The binder covered a patch on FMN-dependent NADH:quinone oxidoreductase 3 from Pseudomonas fluorescens, formed by a strand, the short helical stretch after it and neighbouring loops. It was a nanobody of 125 residues, numbered here sequentially along the chain. All structures and binding outcomes described below came from computational prediction, not from measurement.

Target sequence: MTRLLHIQCSPRLRRSASLEIAHSFIQSYRQQRPDTEVTTLDLWSLDLPELDQTAMDAKYAQLAGQPLGNAEQRAWARLQALAEPLHQADLLVLSIPLWNFSIPYKLKHFIDLVSHQGILFSFDPENSLQGLLRNKTAVAAYARGLDFSSRSSTPAPAFDFQKPYIEAWLNFIGIANQHSLIVEKTILGPDIDQASRQAAAEQAQALAQQLAARQY

Starting nanobody: QVQLQESGGGLVQAGGSLRLSCTTSGFTSNSGYGSWFRQAPGEEREFVGAIRLNDGATDYADSVEGRFTISRDNAKNTFYLQMNSLKTEDTAVYYCARATPYYYGIDDPKSYDVWGQGTQVTVSS

At the start, the binder's R52 in CDR2 formed a salt bridge with target D42, hydrogen-bonded to the backbone of P11 and lay against W44 and S45. Nearby, binder D59 paired with target R14. CDR1 hydrogen-bonded to target D42 and S45, while CDR3 rested on L41, S45 and L46. This design was the first current lead.

## Trial 1: Y102->G/K110->G/S111->D

Of these CDR3 residues, only Y102 had a steady contact, with target L41. Predicted binding was about the same, and the swaps were dropped. G102 grazed target V38 and T39, and D111 grazed R30. CDR1 gained a hydrogen bond to target D47 but lost one to S45, so the changes may have cancelled.

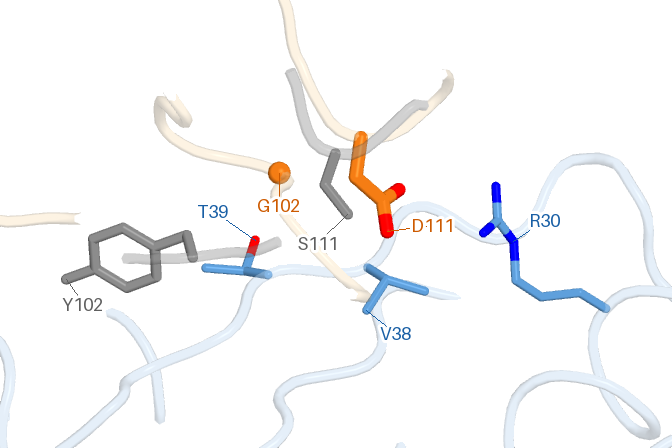
Y102->G/S111->D near target R30, V38 and T39, with the old binder overlaid on the new pose, old side chains gray, new ones orange and target residues blue. In every panel, a dashed line is a polar contact in that particular model; some don't hold up in repeat predictions, and the text doesn't count them.

## Trial 2: R52->M/P101->S/Y104->N

R52 had paired with target D42, P101 had rested on S45 and L46, and Y104 had brushed T40. Predicted binding was far weaker, and the current lead stayed. No reliable pose emerged. Methionine cannot form arginine's salt bridge, a plausible cause, although the other swaps may have contributed.

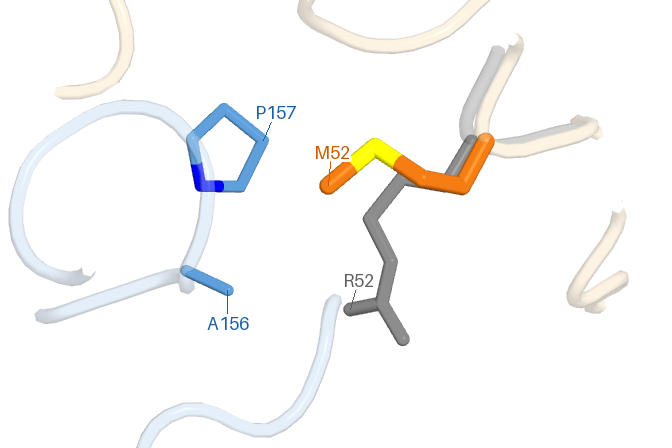
R52->M with target A156 and P157, the old binder overlaid on the new pose.

## Trial 3: Y102->D/Y104->A/D107->T

In CDR3, Y102 had lain against target L41 and Y104 had brushed T40, while D107 had no lasting partner. The predicted effect was roughly neutral, leaving the current lead in place. D102 met target T39, A104 met V38 and T107 reached R14. CDR1 again traded its bond to target S45 for bonding to D47, suggesting a rearranged interface with no net benefit.

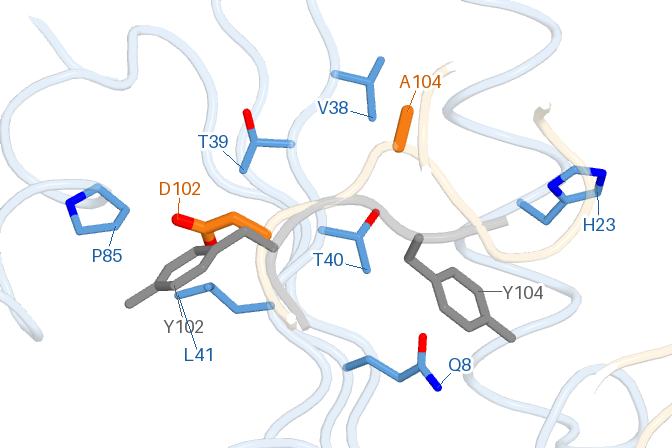
Y102->D/Y104->A beside target V38 to L41 and P85.

## Trial 4: Y102->I/Y104->T/P109->A

The same tyrosines, next to target L41 and T40, were replaced along with P109, which had no steady contact. Predicted binding was stronger, and this design became the current lead. I102 only skimmed target T39 and T40, T104 skimmed V38 and T40, and A109 stayed clear. These contacts did not explain the gain, though compact, beta-branched side chains may have suited the loop's shape beside the strand.

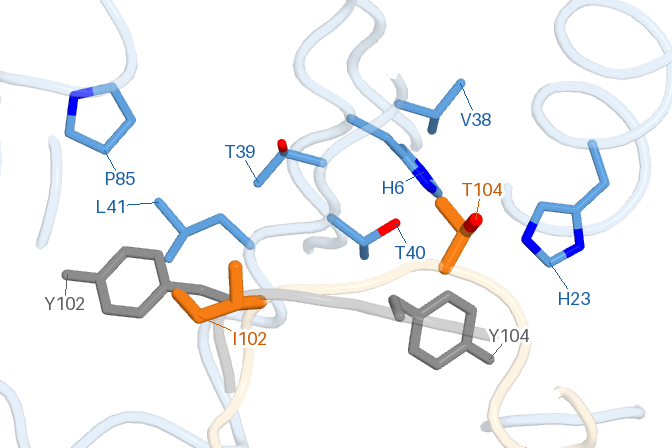
Y102->I/Y104->T beside target V38 to L41 and P85.

## Trial 5: G105->S/D108->N

Neither CDR3 residue had touched the target consistently. The predicted effect was negative, and both swaps were discarded. The new residues also lacked steady contacts, but binder D59 lost its salt bridge to target R14, while binder S31 gained contact with L46. Losing glycine's flexibility or aspartate's charge may have acted indirectly through the loop.

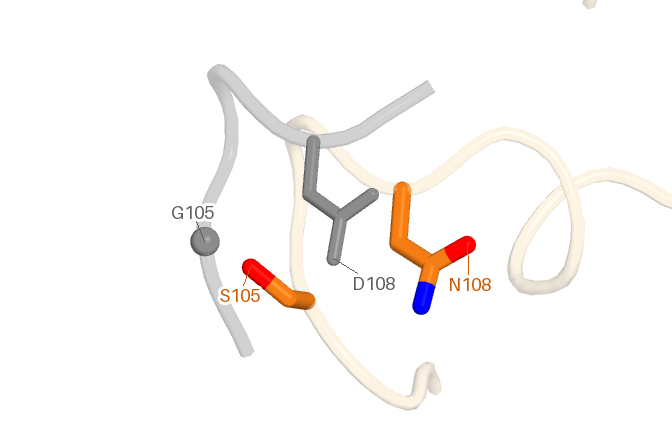
G105->S/D108->N, with no target residue near enough to be drawn.

## Trial 6: I102->N/T104->Y

I102 and T104 had made light contact along target V38 to T40. Predicted binding weakened, so the current lead kept both. N102 hydrogen-bonded to target T39, and Y104 to the backbones of H23 and Q27. However, binder G32 lost its backbone bond to target S45, and P101 left S45 and L46. The new contacts may have come at the expense of the central fit.

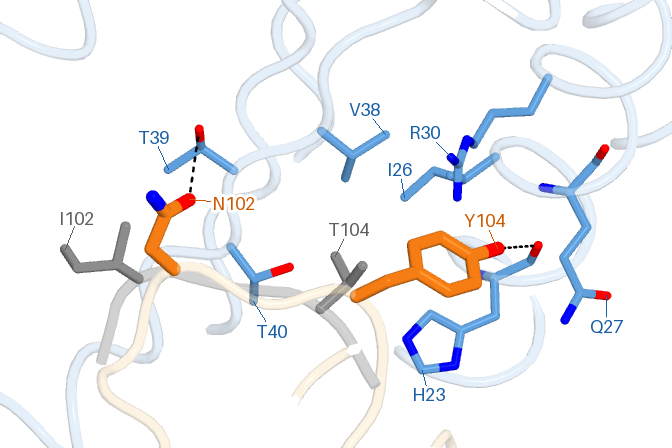
I102->N/T104->Y with target H23, I26, Q27, V38 and T39.

## Trial 7: I102->Y/Y103->L

I102 had skimmed target T39 and T40, and its neighbour Y103 had skimmed V38 and T40. The predicted effect was slightly negative, and the pair was not kept. Y102 lay against target T39, L41 and P85, while L103 formed a backbone hydrogen bond with T40. These fuller contacts did not account for the small decline.

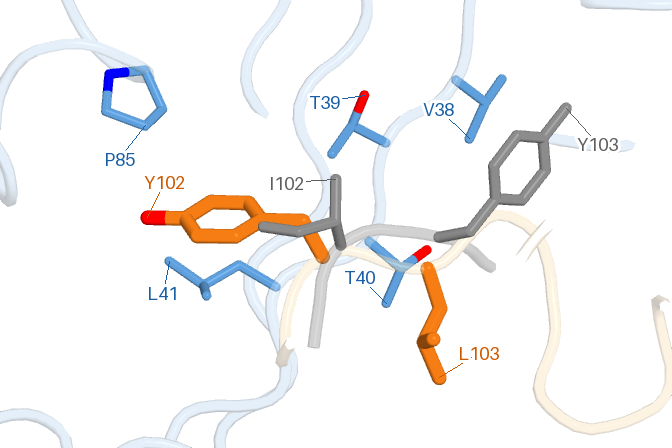
I102->Y/Y103->L beside target V38 to L41 and P85.

## Trial 8: S31->T/T100->S/I106->V

S31 in CDR1 had lightly touched target S45 to D47. In CDR3, I106 had grazed target L13, and T100 had no steady partner. Predicted binding was slightly weaker, and the current lead stood. T31 settled against target L46 and D47, while S100 and V106 made no lasting contact. Binder P101 lost its hold on target S45 and L46, which may have outweighed the contacts gained.

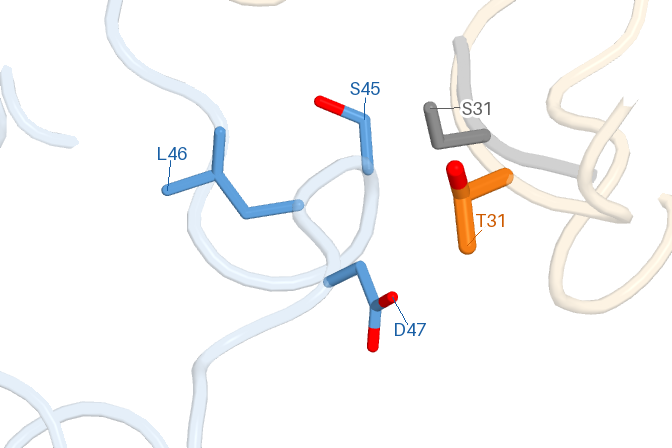
S31->T next to target S45, L46 and D47.

## Trial 9: D59->Q/Y103->E

D59 had formed the salt bridge with target R14, and Y103 had brushed V38 and T40. The predicted effect was positive, and both swaps entered the current lead. Q59 only grazed target L13, and E103 grazed T40, while binder N54 gained a hydrogen bond to the backbone of W44. The R14 salt bridge thus appeared dispensable. CDR2 may have seated better, but neither swap could be credited alone.

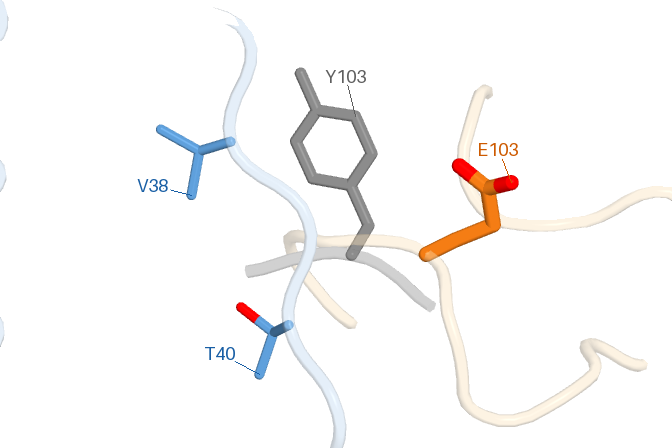
Y103->E next to target V38 and T40.

## Trial 10: N54->S/A57->W

In CDR2, N54 had hydrogen-bonded to the backbones of target W44 and L46, and A57 had sat against L13. Predicted binding became much weaker, and the swaps were rejected. The binder could not be placed with confidence. Tryptophan may have been too bulky beside target L13, or serine too short to replace asparagine's contacts.

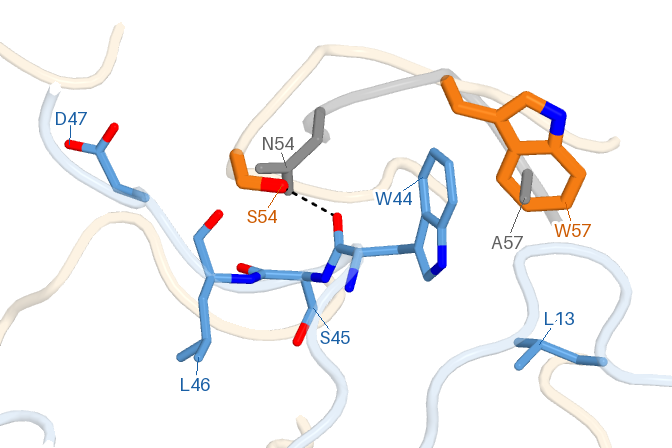
N54->S/A57->W with target L13 and W44 to D47.

## Trial 11: S31->R/R52->F

S31 had rested on target D47, while R52 had engaged P11, D42, W44 and S45. The predicted effect was strongly negative, so the current lead was retained. No dependable pose was found. Phenylalanine offers bulk but no charge or side-chain hydrogen bonds, which probably mattered, though arginine at position 31 may also have crowded the interface.

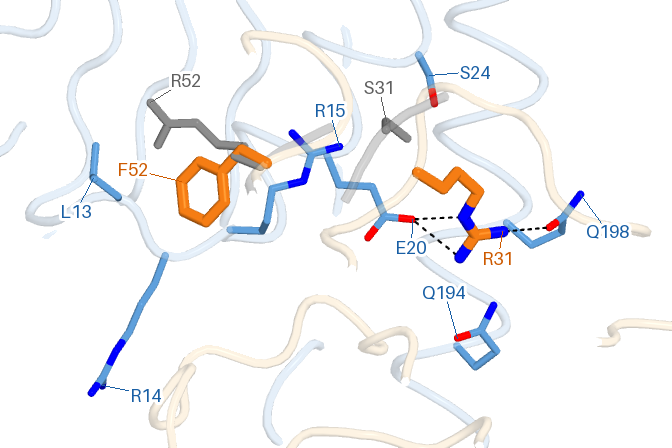
S31->R/R52->F with target L13, R14, R15 and E20, the old binder overlaid on the new pose.

## Trial 12: S31->R/R52->L

S31, beside target D47, again became arginine, while R52, the partner of target D42, became leucine. Predicted binding was far weaker here too, and nothing was carried forward. The pose was again uncertain. Three hydrophobic replacements for R52 had fared alike, suggesting a need for its polar contacts, although none was tested alone.

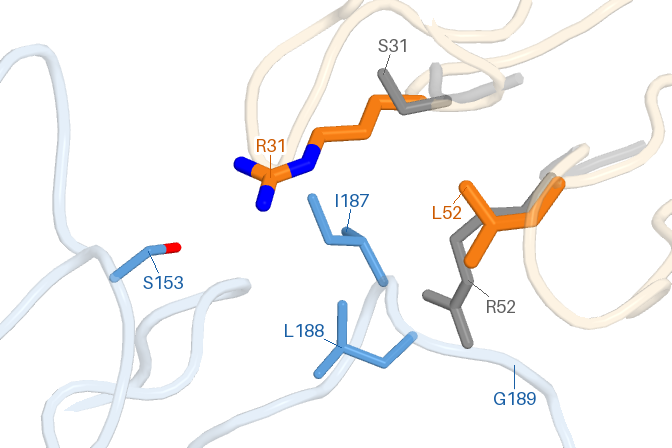
S31->R/R52->L with target S153 and I187 to G189, the old binder overlaid on the new pose.

## Trial 13: N54->M/T104->V

N54 had bonded to the backbones of target W44 and L46, and T104 had skimmed V38 and T40. Predicted binding strengthened, making this the current lead. M54 lay across target S45, L46 and D47, while V104 brushed V38 and T39. Binder S31 gained a hydrogen bond to the backbone of target D47, and I102 reached P85. Better packing may have helped, arising from either swap.

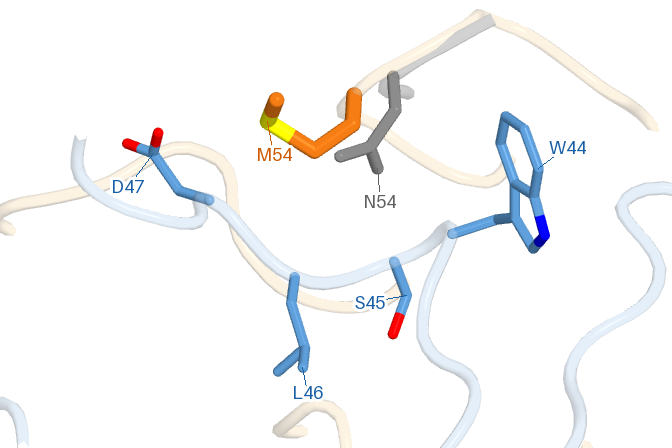
N54->M beside target W44 to D47.

## Trial 14: S31->T/M54->N

S31 had bonded to the backbone of target D47, and M54 had covered S45 to D47. Predicted binding was essentially unchanged, and the current lead remained. N54 recovered its bonds to target W44 and L46, and T31 met L46 and D47, while some packing by binder S29, Y33 and P101 was lost. Position 54 apparently worked through either hydrogen bonding or packing, so V104 may have contributed to the previous gain.

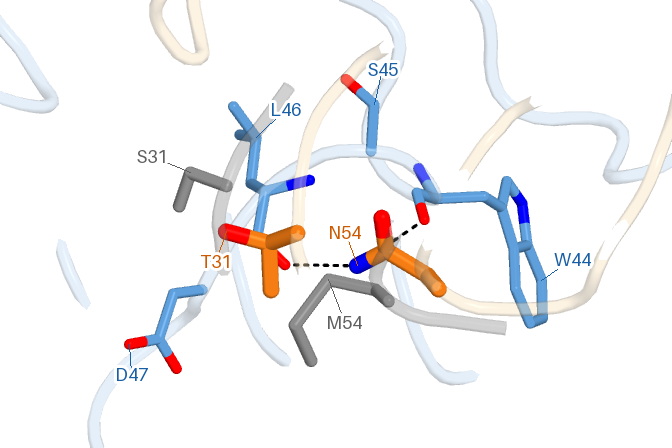
S31->T/M54->N beside target W44 to D47.

## The final design and what the target favors

The best design came from trial 13 and carried N54->M/D59->Q/Y102->I/Y103->E/Y104->V/P109->A relative to the start. Its predicted binding was far stronger than the starting nanobody's, and its interface was modelled with moderate confidence.

Final nanobody: QVQLQESGGGLVQAGGSLRLSCTTSGFTSNSGYGSWFRQAPGEEREFVGAIRLMDGATQYADSVEGRFTISRDNAKNTFYLQMNSLKTEDTAVYYCARATPIEVGIDDAKSYDVWGQGTQVTVSS

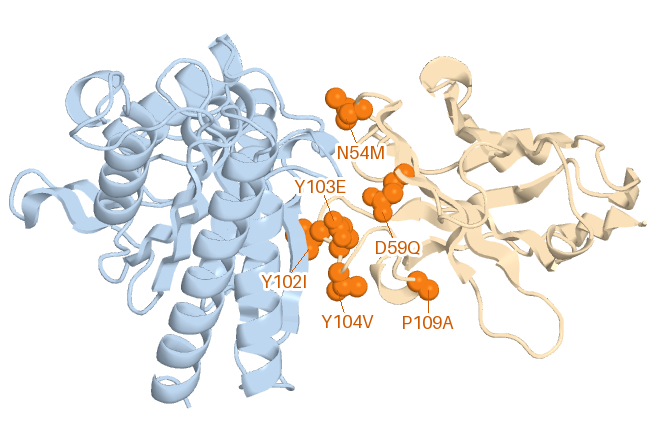
The final complex, with the target pale blue, the binder pale orange and side chains that differ from the start as orange spheres.

The predictions favored a binder centred on target D42 to D47. Arginine at binder position 52 supplied the salt bridge to D42, supported by a hydrogen bond from Y33. The small CDR1 residues G32 and S31 bonded to the backbones of target S45 and D47, and P101 rested on L46. Methionine or asparagine suited position 54.

Along the target strand, the favored combination had compact hydrophobic side chains at binder positions 102 and 104. Between them, E103 made a backbone hydrogen bond with target T40 in the final model. Position 59 did not need a negative charge.

The predictions disfavored designs with a hydrophobic residue at 52, tryptophan at 57 together with serine at 54, or serine at 105 together with asparagine at 108. Extra contacts at the edge brought no predicted benefit when the binder loosened its grip on target S45.